# Reading a minibinder's interface with pullulanase

The binder covers a surface of pullulanase from Savagea where strands offer hydrophobic side chains and the flanking loops mix greasy, polar and acidic ones. Our minibinder, 93 residues long, meets it with two helices and a loop near its C-terminus.

Target sequence: MEIQLKEIERIEDPTGILAGVREEVHFVVRFEDEEDELYRADGIGVRLLIHVDEQAILAHFIYETADGAILQYELDEDELQALYEHYAQNK

Starting binder: GFFDQFSLEELKEMYVVNKEKFKKVLMRIIQLLRMIAKGVGDEEELKEELREKVAQEEEYLKILKELKEAIKRKRKELGLPPKGPISAAAASQ

In silico complex, binder last:
Amino acid sequence: MEIQLKEIERIEDPTGILAGVREEVHFVVRFEDEEDELYRADGIGVRLLIHVDEQAILAHFIYETADGAILQYELDEDELQALYEHYAQNK
Amino acid sequence: GFFDQFSLEELKEMYVVNKEKFKKVLMRIIQLLRMIAKGVGDEEELKEELREKVAQEEEYLKILKELKEAIKRKRKELGLPPKGPISAAAASQ
């Protein structure tokens, strides 16, 4: 699995109503196994919602890079951990 | 748990529906925060809606977590891979 971090956006909360700090992270991810249902020659988009203080992924969404269509799949725990570690190294 | 009574296909459908609603709640939260930051609209009304959306977000996170675990358990019971399509409509012929 090849990971390319594209963007980290801090979600600003001037109200204090959100519990803790959140960031939204965008990746492009390429799977090496062409038989993987998530394999695309140009990769897929992955967006994470991160709870910074708990060091946790609150949610993830997977997209087609071409048109932004949501893919109805879930990444497994190892894939999510790899994305989190890449994010943590580059934030 | 409550979700273990449903078939794998029912669980997948429930997950897709709830994830779409969850996404809308997340988008609204971000929009509300931006409106409040810009001073657009009635700040107290926007804060009240924000509190409602945060509560909804917490509820969806719980539901989606429980559904995801139920799907994983159901797949294990059926001898299926732990990873696969979530939507019943994603399975073409």
């Amino acid at each position: 699995m090849e990971i390319q971090l594209k963007e980290i956006e801090r979600i600003e909360d001037p109200t204090g109503i959100l519990a803790g700090v959140r960031e939204e992270v965008h990746f492009v991810v390429r799977f090496e196994d062409e038989e993987d249902e998530l394999y695309r020659a140009d990769g897929i988009g992955v967006r994470l919602l991160i709870h910074v203080d708990e060091q946790a992924i609150l949610a993830h969404f997977i997209y087609e890079t071409a048109d932004g269509a949501i893919l109805q799949y879930e990444l497994d725990e190892d894939e999510l951990q790899a994305l989190y570690e890449h994010y943590a190294q580059n934030k | 748990g409550f979700f273990d009574q449903f078939s794998l296909e029912e669980l997948k459908e429930m997950y897709v529906v709830n994830k779409e609603k969850f996404k809308k709640v997340l988008m609204r939260i971000i929009q509300l925060l931006r409106m409040i930051a810009k001073g657009v609209g009635d700040e107290e009304e926007l804060k009240e809606e924000l509190r409602e959306k945060v509560a909804q977000e917490e509820e969806y996170l719980k539901i989606l977590k429980e559904l995801k675990e139920a799907i994983k358990r159901k797949r294990k019971e059926l001898g299926l891979p732990p990873k696969g399509p979530i939507s019943a409509a994603a399975a073409s012929q």

All structures and binding outcomes here are computed, and none is measured. Each design makes one replacement in the binder and is compared with the baseline, the best design so far.

## 1. Ile86 to Leu

Problem: Would Ile86 to Leu strengthen the predicted grip on the target?

Solution: Yes, and this becomes the baseline. In the binder's loop, isoleucine rests on target Glu74. Leucine instead lies against Gln72 and Tyr73 and forms a backbone-to-backbone hydrogen bond with Gln72. Moving the side chain's branch away from the backbone may let the two loops settle together.

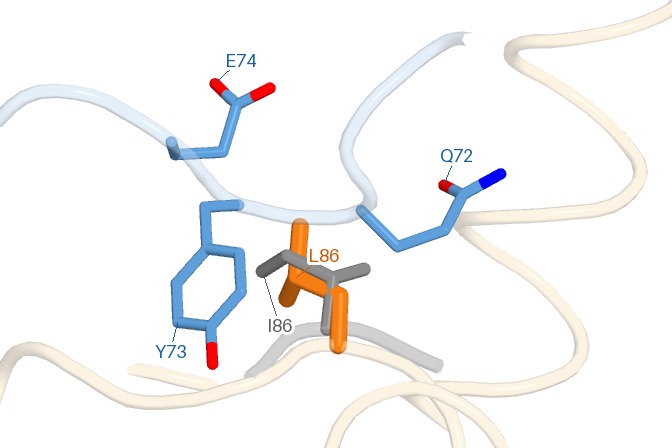
Ile86 to Leu beside target Gln72, Tyr73 and Glu74, with the old side chain gray, the new one orange and target residues blue. These views use one predicted model apiece and draw its polar contacts as dashes; only those that persist from model to model count as bonds in the text.

## 2. Phe3 to Tyr

Problem: Suppose we are choosing variants to order. Is Phe3 to Tyr predicted to bind better or worse?

Solution: Neither, so the baseline stays. Both rings lack steady target contact from this N-terminal loop, which presumably leaves the added hydroxyl nothing to offer.

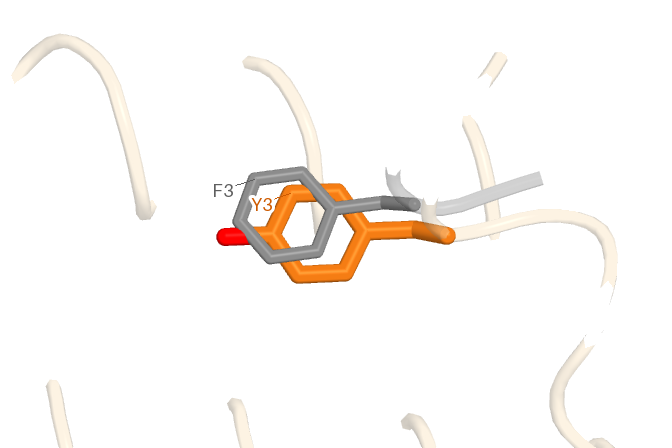
Phe3 to Tyr, with no target residue close enough to draw.

## 3. Phe22 to Trp

Problem: Would you call Phe22 to Trp a gain or a loss for modelled binding?

Solution: Seemingly a loss, and we keep phenylalanine. From the first helix, it covers target Ala59 and Phe61. Tryptophan retains only Ala59, and binder Leu26 also loses Phe61. The larger ring probably fits this strand surface poorly enough to disturb its neighbour.

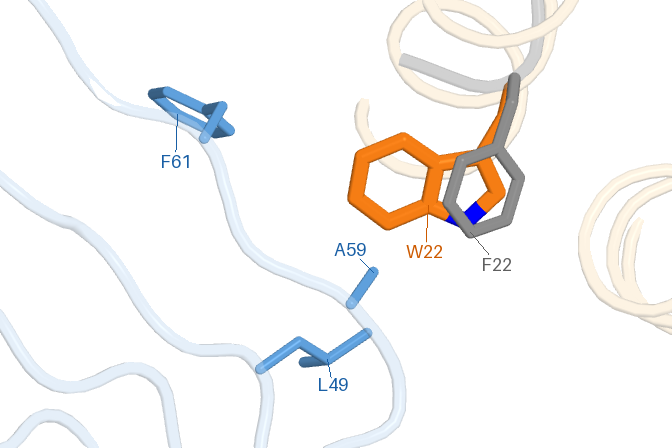
Phe22 to Trp near target Leu49, Ala59 and Phe61.

## 4. Lys83 to Asn

Problem: Does Lys83 to Asn enhance predicted binding?

Solution: No, it reduces it. This loop lysine forms a salt bridge with target Glu79, whereas the shorter, neutral asparagine only leans on Asp76. Binder Glu20 gains a hydrogen bond to target Gln72, while binder Ser87 loses contact there. The acidic patch appears to favor a positive partner, and lysine stays.

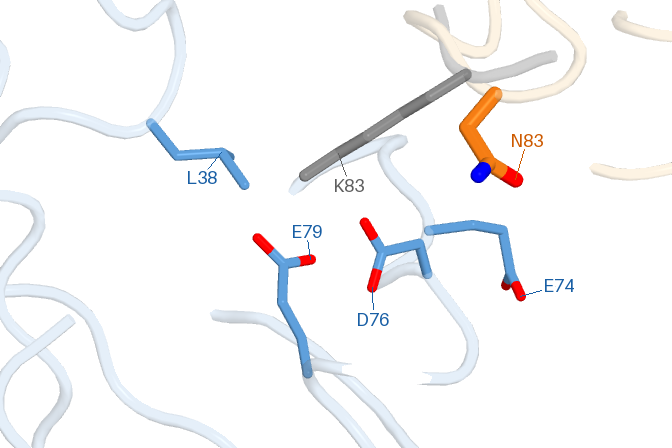
Lys83 to Asn among target Leu38, Glu74, Asp76 and Glu79.

## 5. Lys19 to Asp

Problem: A quick question: does Lys19 to Asp improve binding in the model?

Solution: No, it is predicted to bind worse and is dropped. This first-helix lysine hydrogen-bonds to the target's His60 backbone, lies along Phe61 and pairs with Glu74. Aspartate holds none of these, probably being too short and oppositely charged. Binder Val16, Phe22 and Pro85 lose contacts too.

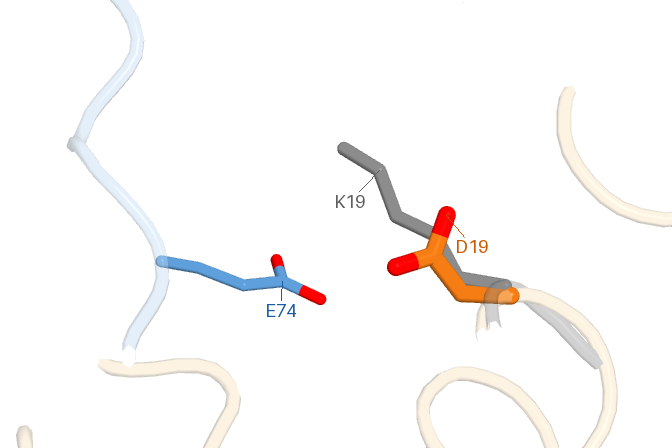
Lys19 to Asp near target Glu74, with the old binder laid onto the new pose.

## 6. Ile29 to Val

Problem: Would Ile29 to Val tighten the modelled grip?

Solution: No, predicted binding stays roughly where it was, and so does the baseline. Isoleucine in the first helix only grazes target Leu18, and valine grazes Leu18 and Arg22. The position looks peripheral, although binder Phe22 and Ser87 lose contact with target Phe61 and Gln72, respectively.

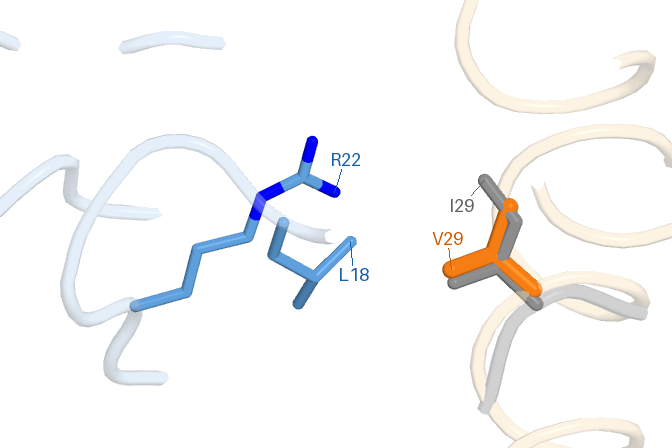
Ile29 to Val beside target Leu18 and Arg22.

## 7. Tyr15 to Phe

Problem: If we ordered Tyr15 to Phe, should we expect better or worse binding?

Solution: Better, by prediction, and it joins Leu86 in the baseline. Tyrosine in the first helix both presses on target Glu74 and hydrogen-bonds to it. Phenylalanine keeps only the packing. The contacts alone do not explain the gain, though the hydrogen bond may not repay the cost of stripping water from the hydroxyl.

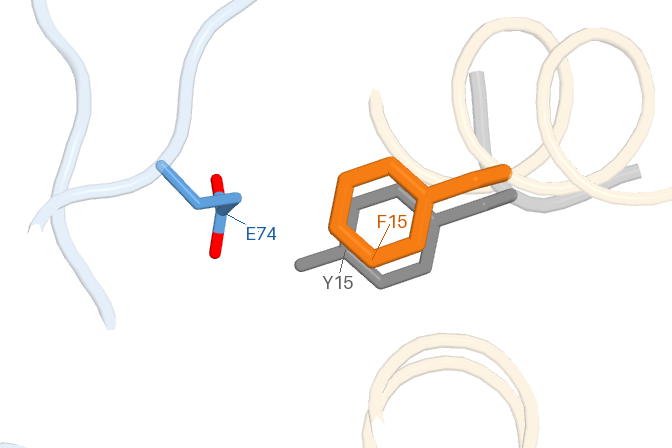
Tyr15 to Phe beside target Glu74.

## 8. Val16 to Ala

Problem: In your view, is Val16 to Ala a predicted gain or loss?

Solution: Apparently a loss, so valine remains. It reaches from the first helix to rest on target Gln72, which alanine hardly meets. Binder Ala90 picks up contact with Gln72, but that seems a poor substitute for valine's two methyl groups.

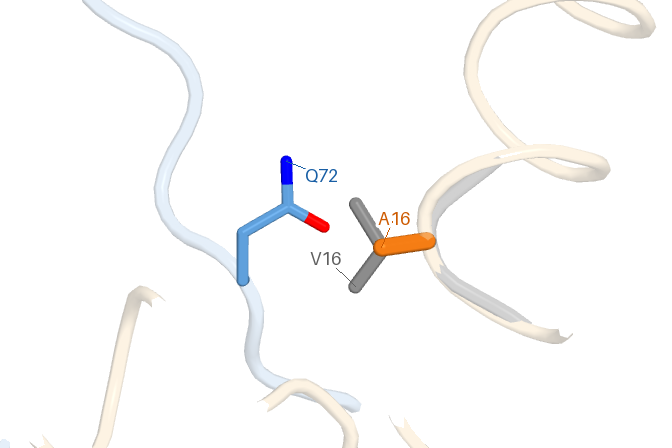
Val16 to Ala beside target Gln72.

## 9. Ala37 to Ser

Problem: Does Ala37 to Ser enhance computed binding?

Solution: No, it is essentially unaltered, and alanine stays. Either small side chain in the first helix merely brushes target Pro14, whose ring offers serine's hydroxyl no hydrogen-bonding partner.

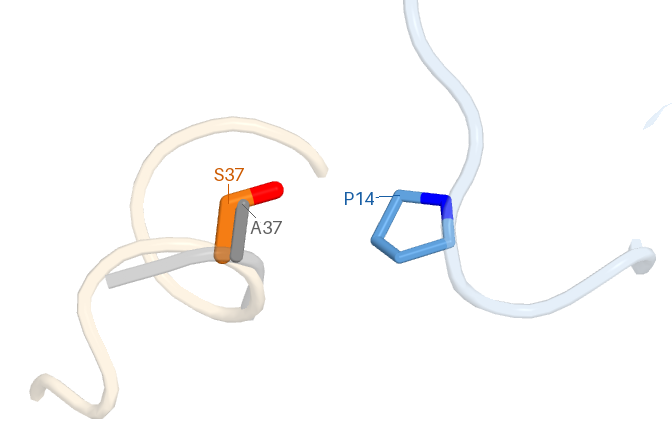
Ala37 to Ser beside target Pro14.

## 10. Glu57 to Trp

Problem: Briefly, does Glu57 to Trp raise predicted binding?

Solution: No, it falls sharply, and we keep glutamate. From the second helix, glutamate forms a salt bridge with target Arg22. Tryptophan lies against Arg22, Leu49 and Leu58, while binder Leu26 loses target Phe61. The new hydrophobic contact apparently cannot make up for an unpaired arginine and disturbed packing nearby.

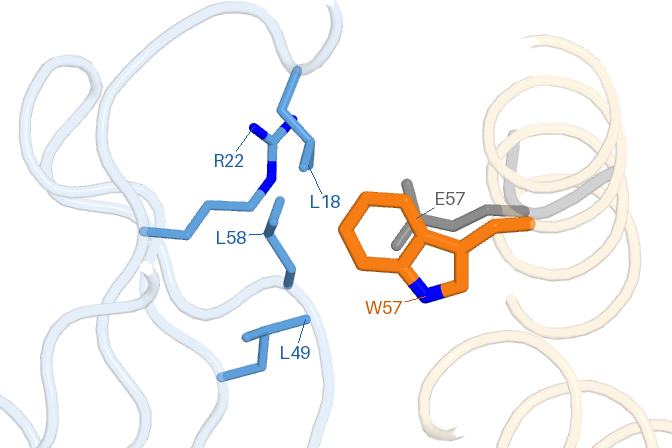
Glu57 to Trp among target Leu18, Arg22, Leu49 and Leu58.

## 11. Ser87 to Leu

Problem: Would Ser87 to Leu give a stronger predicted hold?

Solution: No, it is about level, and the baseline stands. This loop serine sits against target Gln72, while leucine, despite its size, only skims it. Extra bulk seems to find nothing to fill here.

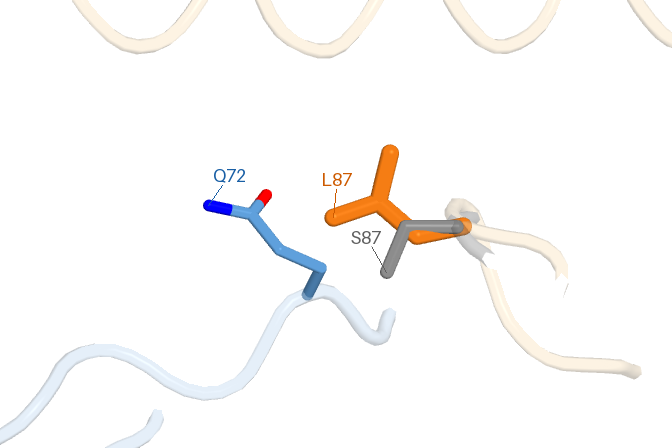
Ser87 to Leu beside target Gln72.

## 12. Pro85 to Leu

Problem: We consider ordering Pro85 to Leu. Does the model have it binding better or worse?

Solution: Worse; predicted binding drops and proline stays. Proline rests on target Tyr73, but leucine finds no lasting contact, and neighbouring binder Leu86 stops packing on target Gln72 and Tyr73. Proline's ring restricts the backbone and may hold this loop in its binding shape.

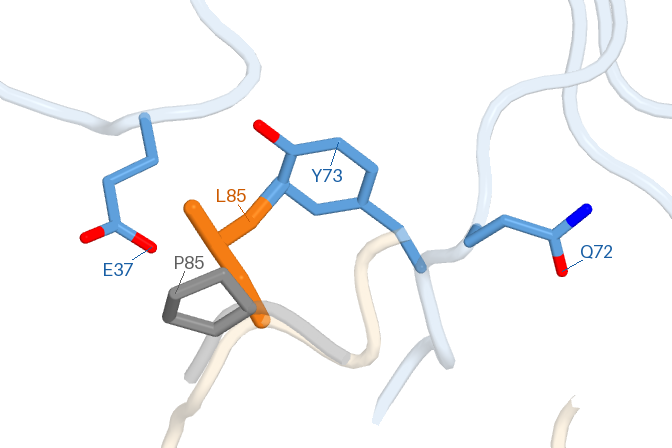
Pro85 to Leu near target Glu37, Gln72 and Tyr73.

## 13. Pro85 to Lys

Problem: And would you judge Pro85 to Lys a gain or a loss in the model?

Solution: Seemingly a large loss, so proline stays again. Lysine gives up target Tyr73 and scarcely reaches Asp76. The binder shifts: its Phe15 and Val16 lose target Glu74 and Gln72, and its Lys23 takes over the His60 backbone bond from Lys19. Both replacements suggest that proline's shape matters, even with acidic partners nearby.

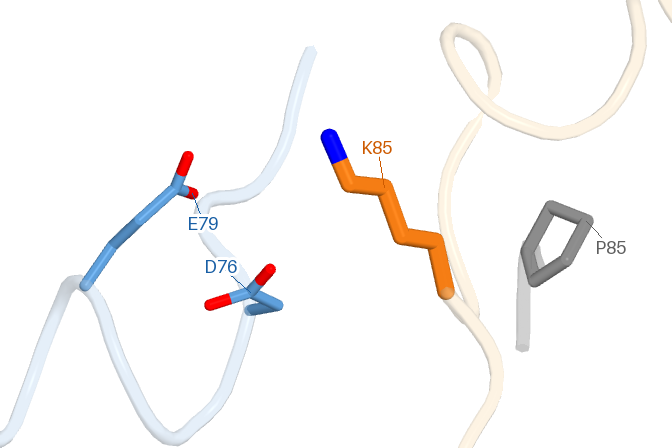
Pro85 to Lys near target Asp76 and Glu79, with the old binder laid onto the new pose.

## 14. Ala91 to Ser

Problem: Is modelled binding enhanced by Ala91 to Ser?

Solution: No, it hardly changes, and we retain alanine. Neither residue steadily contacts the target from this spot in the third helix, so a small change in polarity plausibly goes unnoticed.

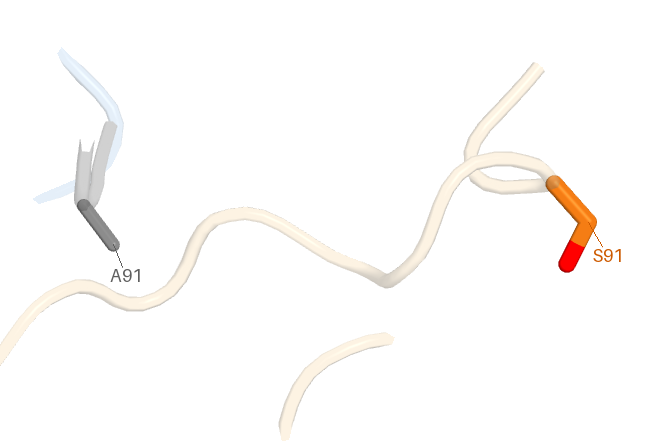
Ala91 to Ser, with the old binder laid onto the new pose and no target residue close enough to draw.

## 15. Leu86 to Gln

Problem: Quickly now, does Leu86 to Gln improve predicted binding?

Solution: No, it worsens it, and leucine stays. Glutamine loses both the packing on target Gln72 and Tyr73 and the backbone hydrogen bond. The pose shifts, bringing binder Glu20 near the like-charged target Glu74. Since isoleucine also trails leucine, the site seems to want a particular shape as well as a nonpolar side chain.

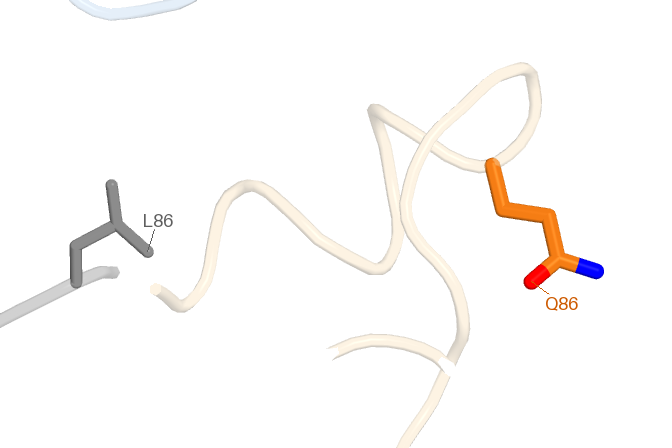
Leu86 to Gln, with the old binder laid onto the new pose and no target residue near enough to show.

## 16. Phe22 to Lys

Problem: Would Phe22 to Lys strengthen the computed grip?

Solution: No, it weakens it greatly and is discarded. Lysine trades the ring's contacts with target Ala59 and Phe61 for a hydrogen bond to the Leu58 backbone. The binder moves, and its Phe15, Val16 and Lys19 lose contacts. Taken with tryptophan's result, this suggests a hydrophobic site suited to phenylalanine's size.

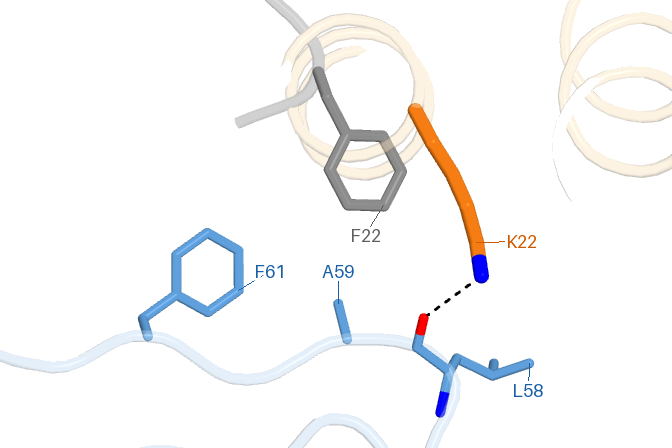
Phe22 to Lys near target Leu58, Ala59 and Phe61.

## 17. Lys68 to Glu

Problem: Before ordering Lys68 to Glu, do we expect better or worse binding?

Solution: Far worse, by prediction, so lysine remains. It reaches from the second helix to form a salt bridge with target Glu74. Glutamate makes no stable contact and probably repels that acid. Binder Val16 and Lys19 also lose contacts, which new packing by binder Met27 and Ile29 does not appear to offset.

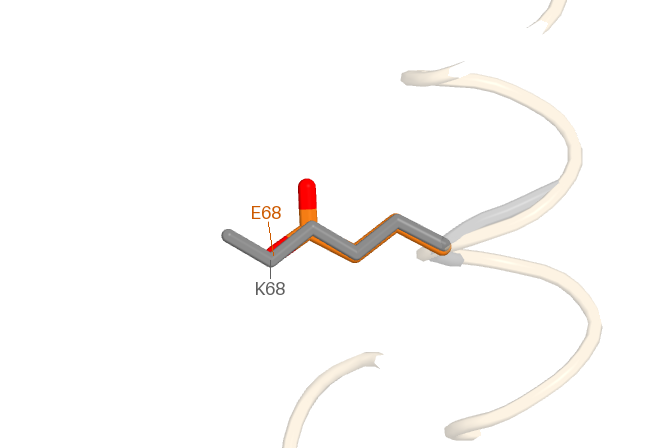
Lys68 to Glu, with the old binder laid onto the new pose and no target residue within drawing range.

## 18. Ala90 to Phe

Problem: Would you count Ala90 to Phe as a predicted gain or loss?

Solution: Seemingly a gain, and it enters the baseline. Alanine in the third helix touches target Tyr73 and hydrogen-bonds to it through the backbone. Phenylalanine gives up that bond but spreads across Glu37, Leu38, Leu71 and Tyr73, probably covering a largely hydrophobic patch that alanine leaves open. Binder Lys83 adds a salt bridge with target Asp76, and binder Pro85 reaches target Glu37.

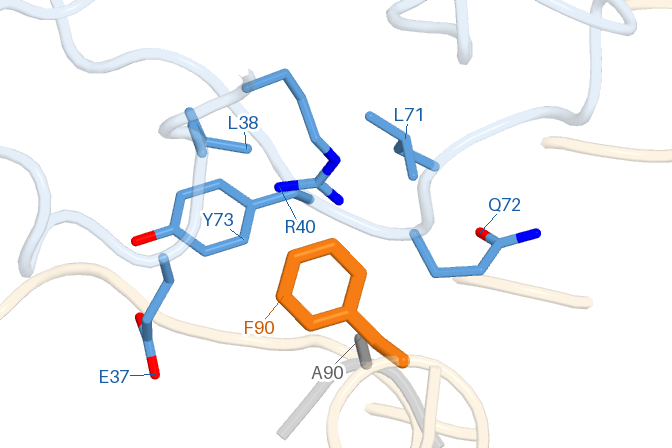
Ala90 to Phe among target Glu37, Leu38, Arg40, Leu71, Gln72 and Tyr73.

## 19. Glu20 to Gln

Problem: Does Glu20 to Gln enhance binding in the model?

Solution: No, predicted binding is much the same, and glutamate stays. Both residues only graze target Gln72 from the first helix, so the charge seems to matter little. Binder Lys19 gains packing on target Glu74 without evident benefit.

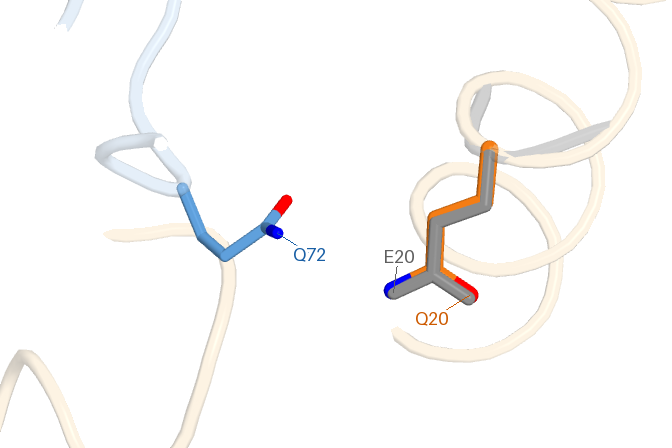
Glu20 to Gln beside target Gln72.

## What this target wants from a binder

The best design carries Ile86 to Leu, Tyr15 to Phe and Ala90 to Phe. It is predicted to bind far better than the start, with a confidently modelled interface.

Final binder: GFFDQFSLEELKEMFVVNKEKFKKVLMRIIQLLRMIAKGVGDEEELKEELREKVAQEEEYLKILKELKEAIKRKRKELGLPPKGPLSAAFASQ

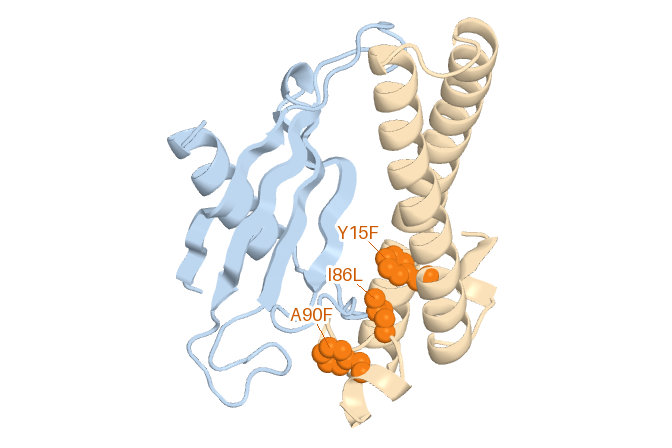
The final complex, with the target pale blue, the binder pale orange and the side chains that differ from the start as orange spheres.

The predictions favor nonpolar side chains of fitting size along the target loop that holds Gln72, Tyr73 and Glu74: binder Phe15, Val16, Leu86 and Phe90, with Pro85 probably fixing the binder loop's shape. On the strands, they favor Phe22 over target Ala59 and Phe61. Binder Leu26, Leu33 and Leu50 supply further hydrophobic contact, though they remain untested.

They also favor complementary charges: binder Lys19 for target Glu74, Lys83 for Asp76 and Glu79, and Glu57 for Arg22. Binder Lys68 is preferred to glutamate, although its salt bridge is absent from the final model. Binder positions 3, 20, 29, 37, 87 and 91 tolerate the replacements tried.

The changes to avoid, by these predictions, are acids at binder positions 19 and 68, polar side chains at 22 and 86, a larger ring at 22, a smaller residue at 16, loss of Pro85, and giving up the salt bridges at 57 and 83.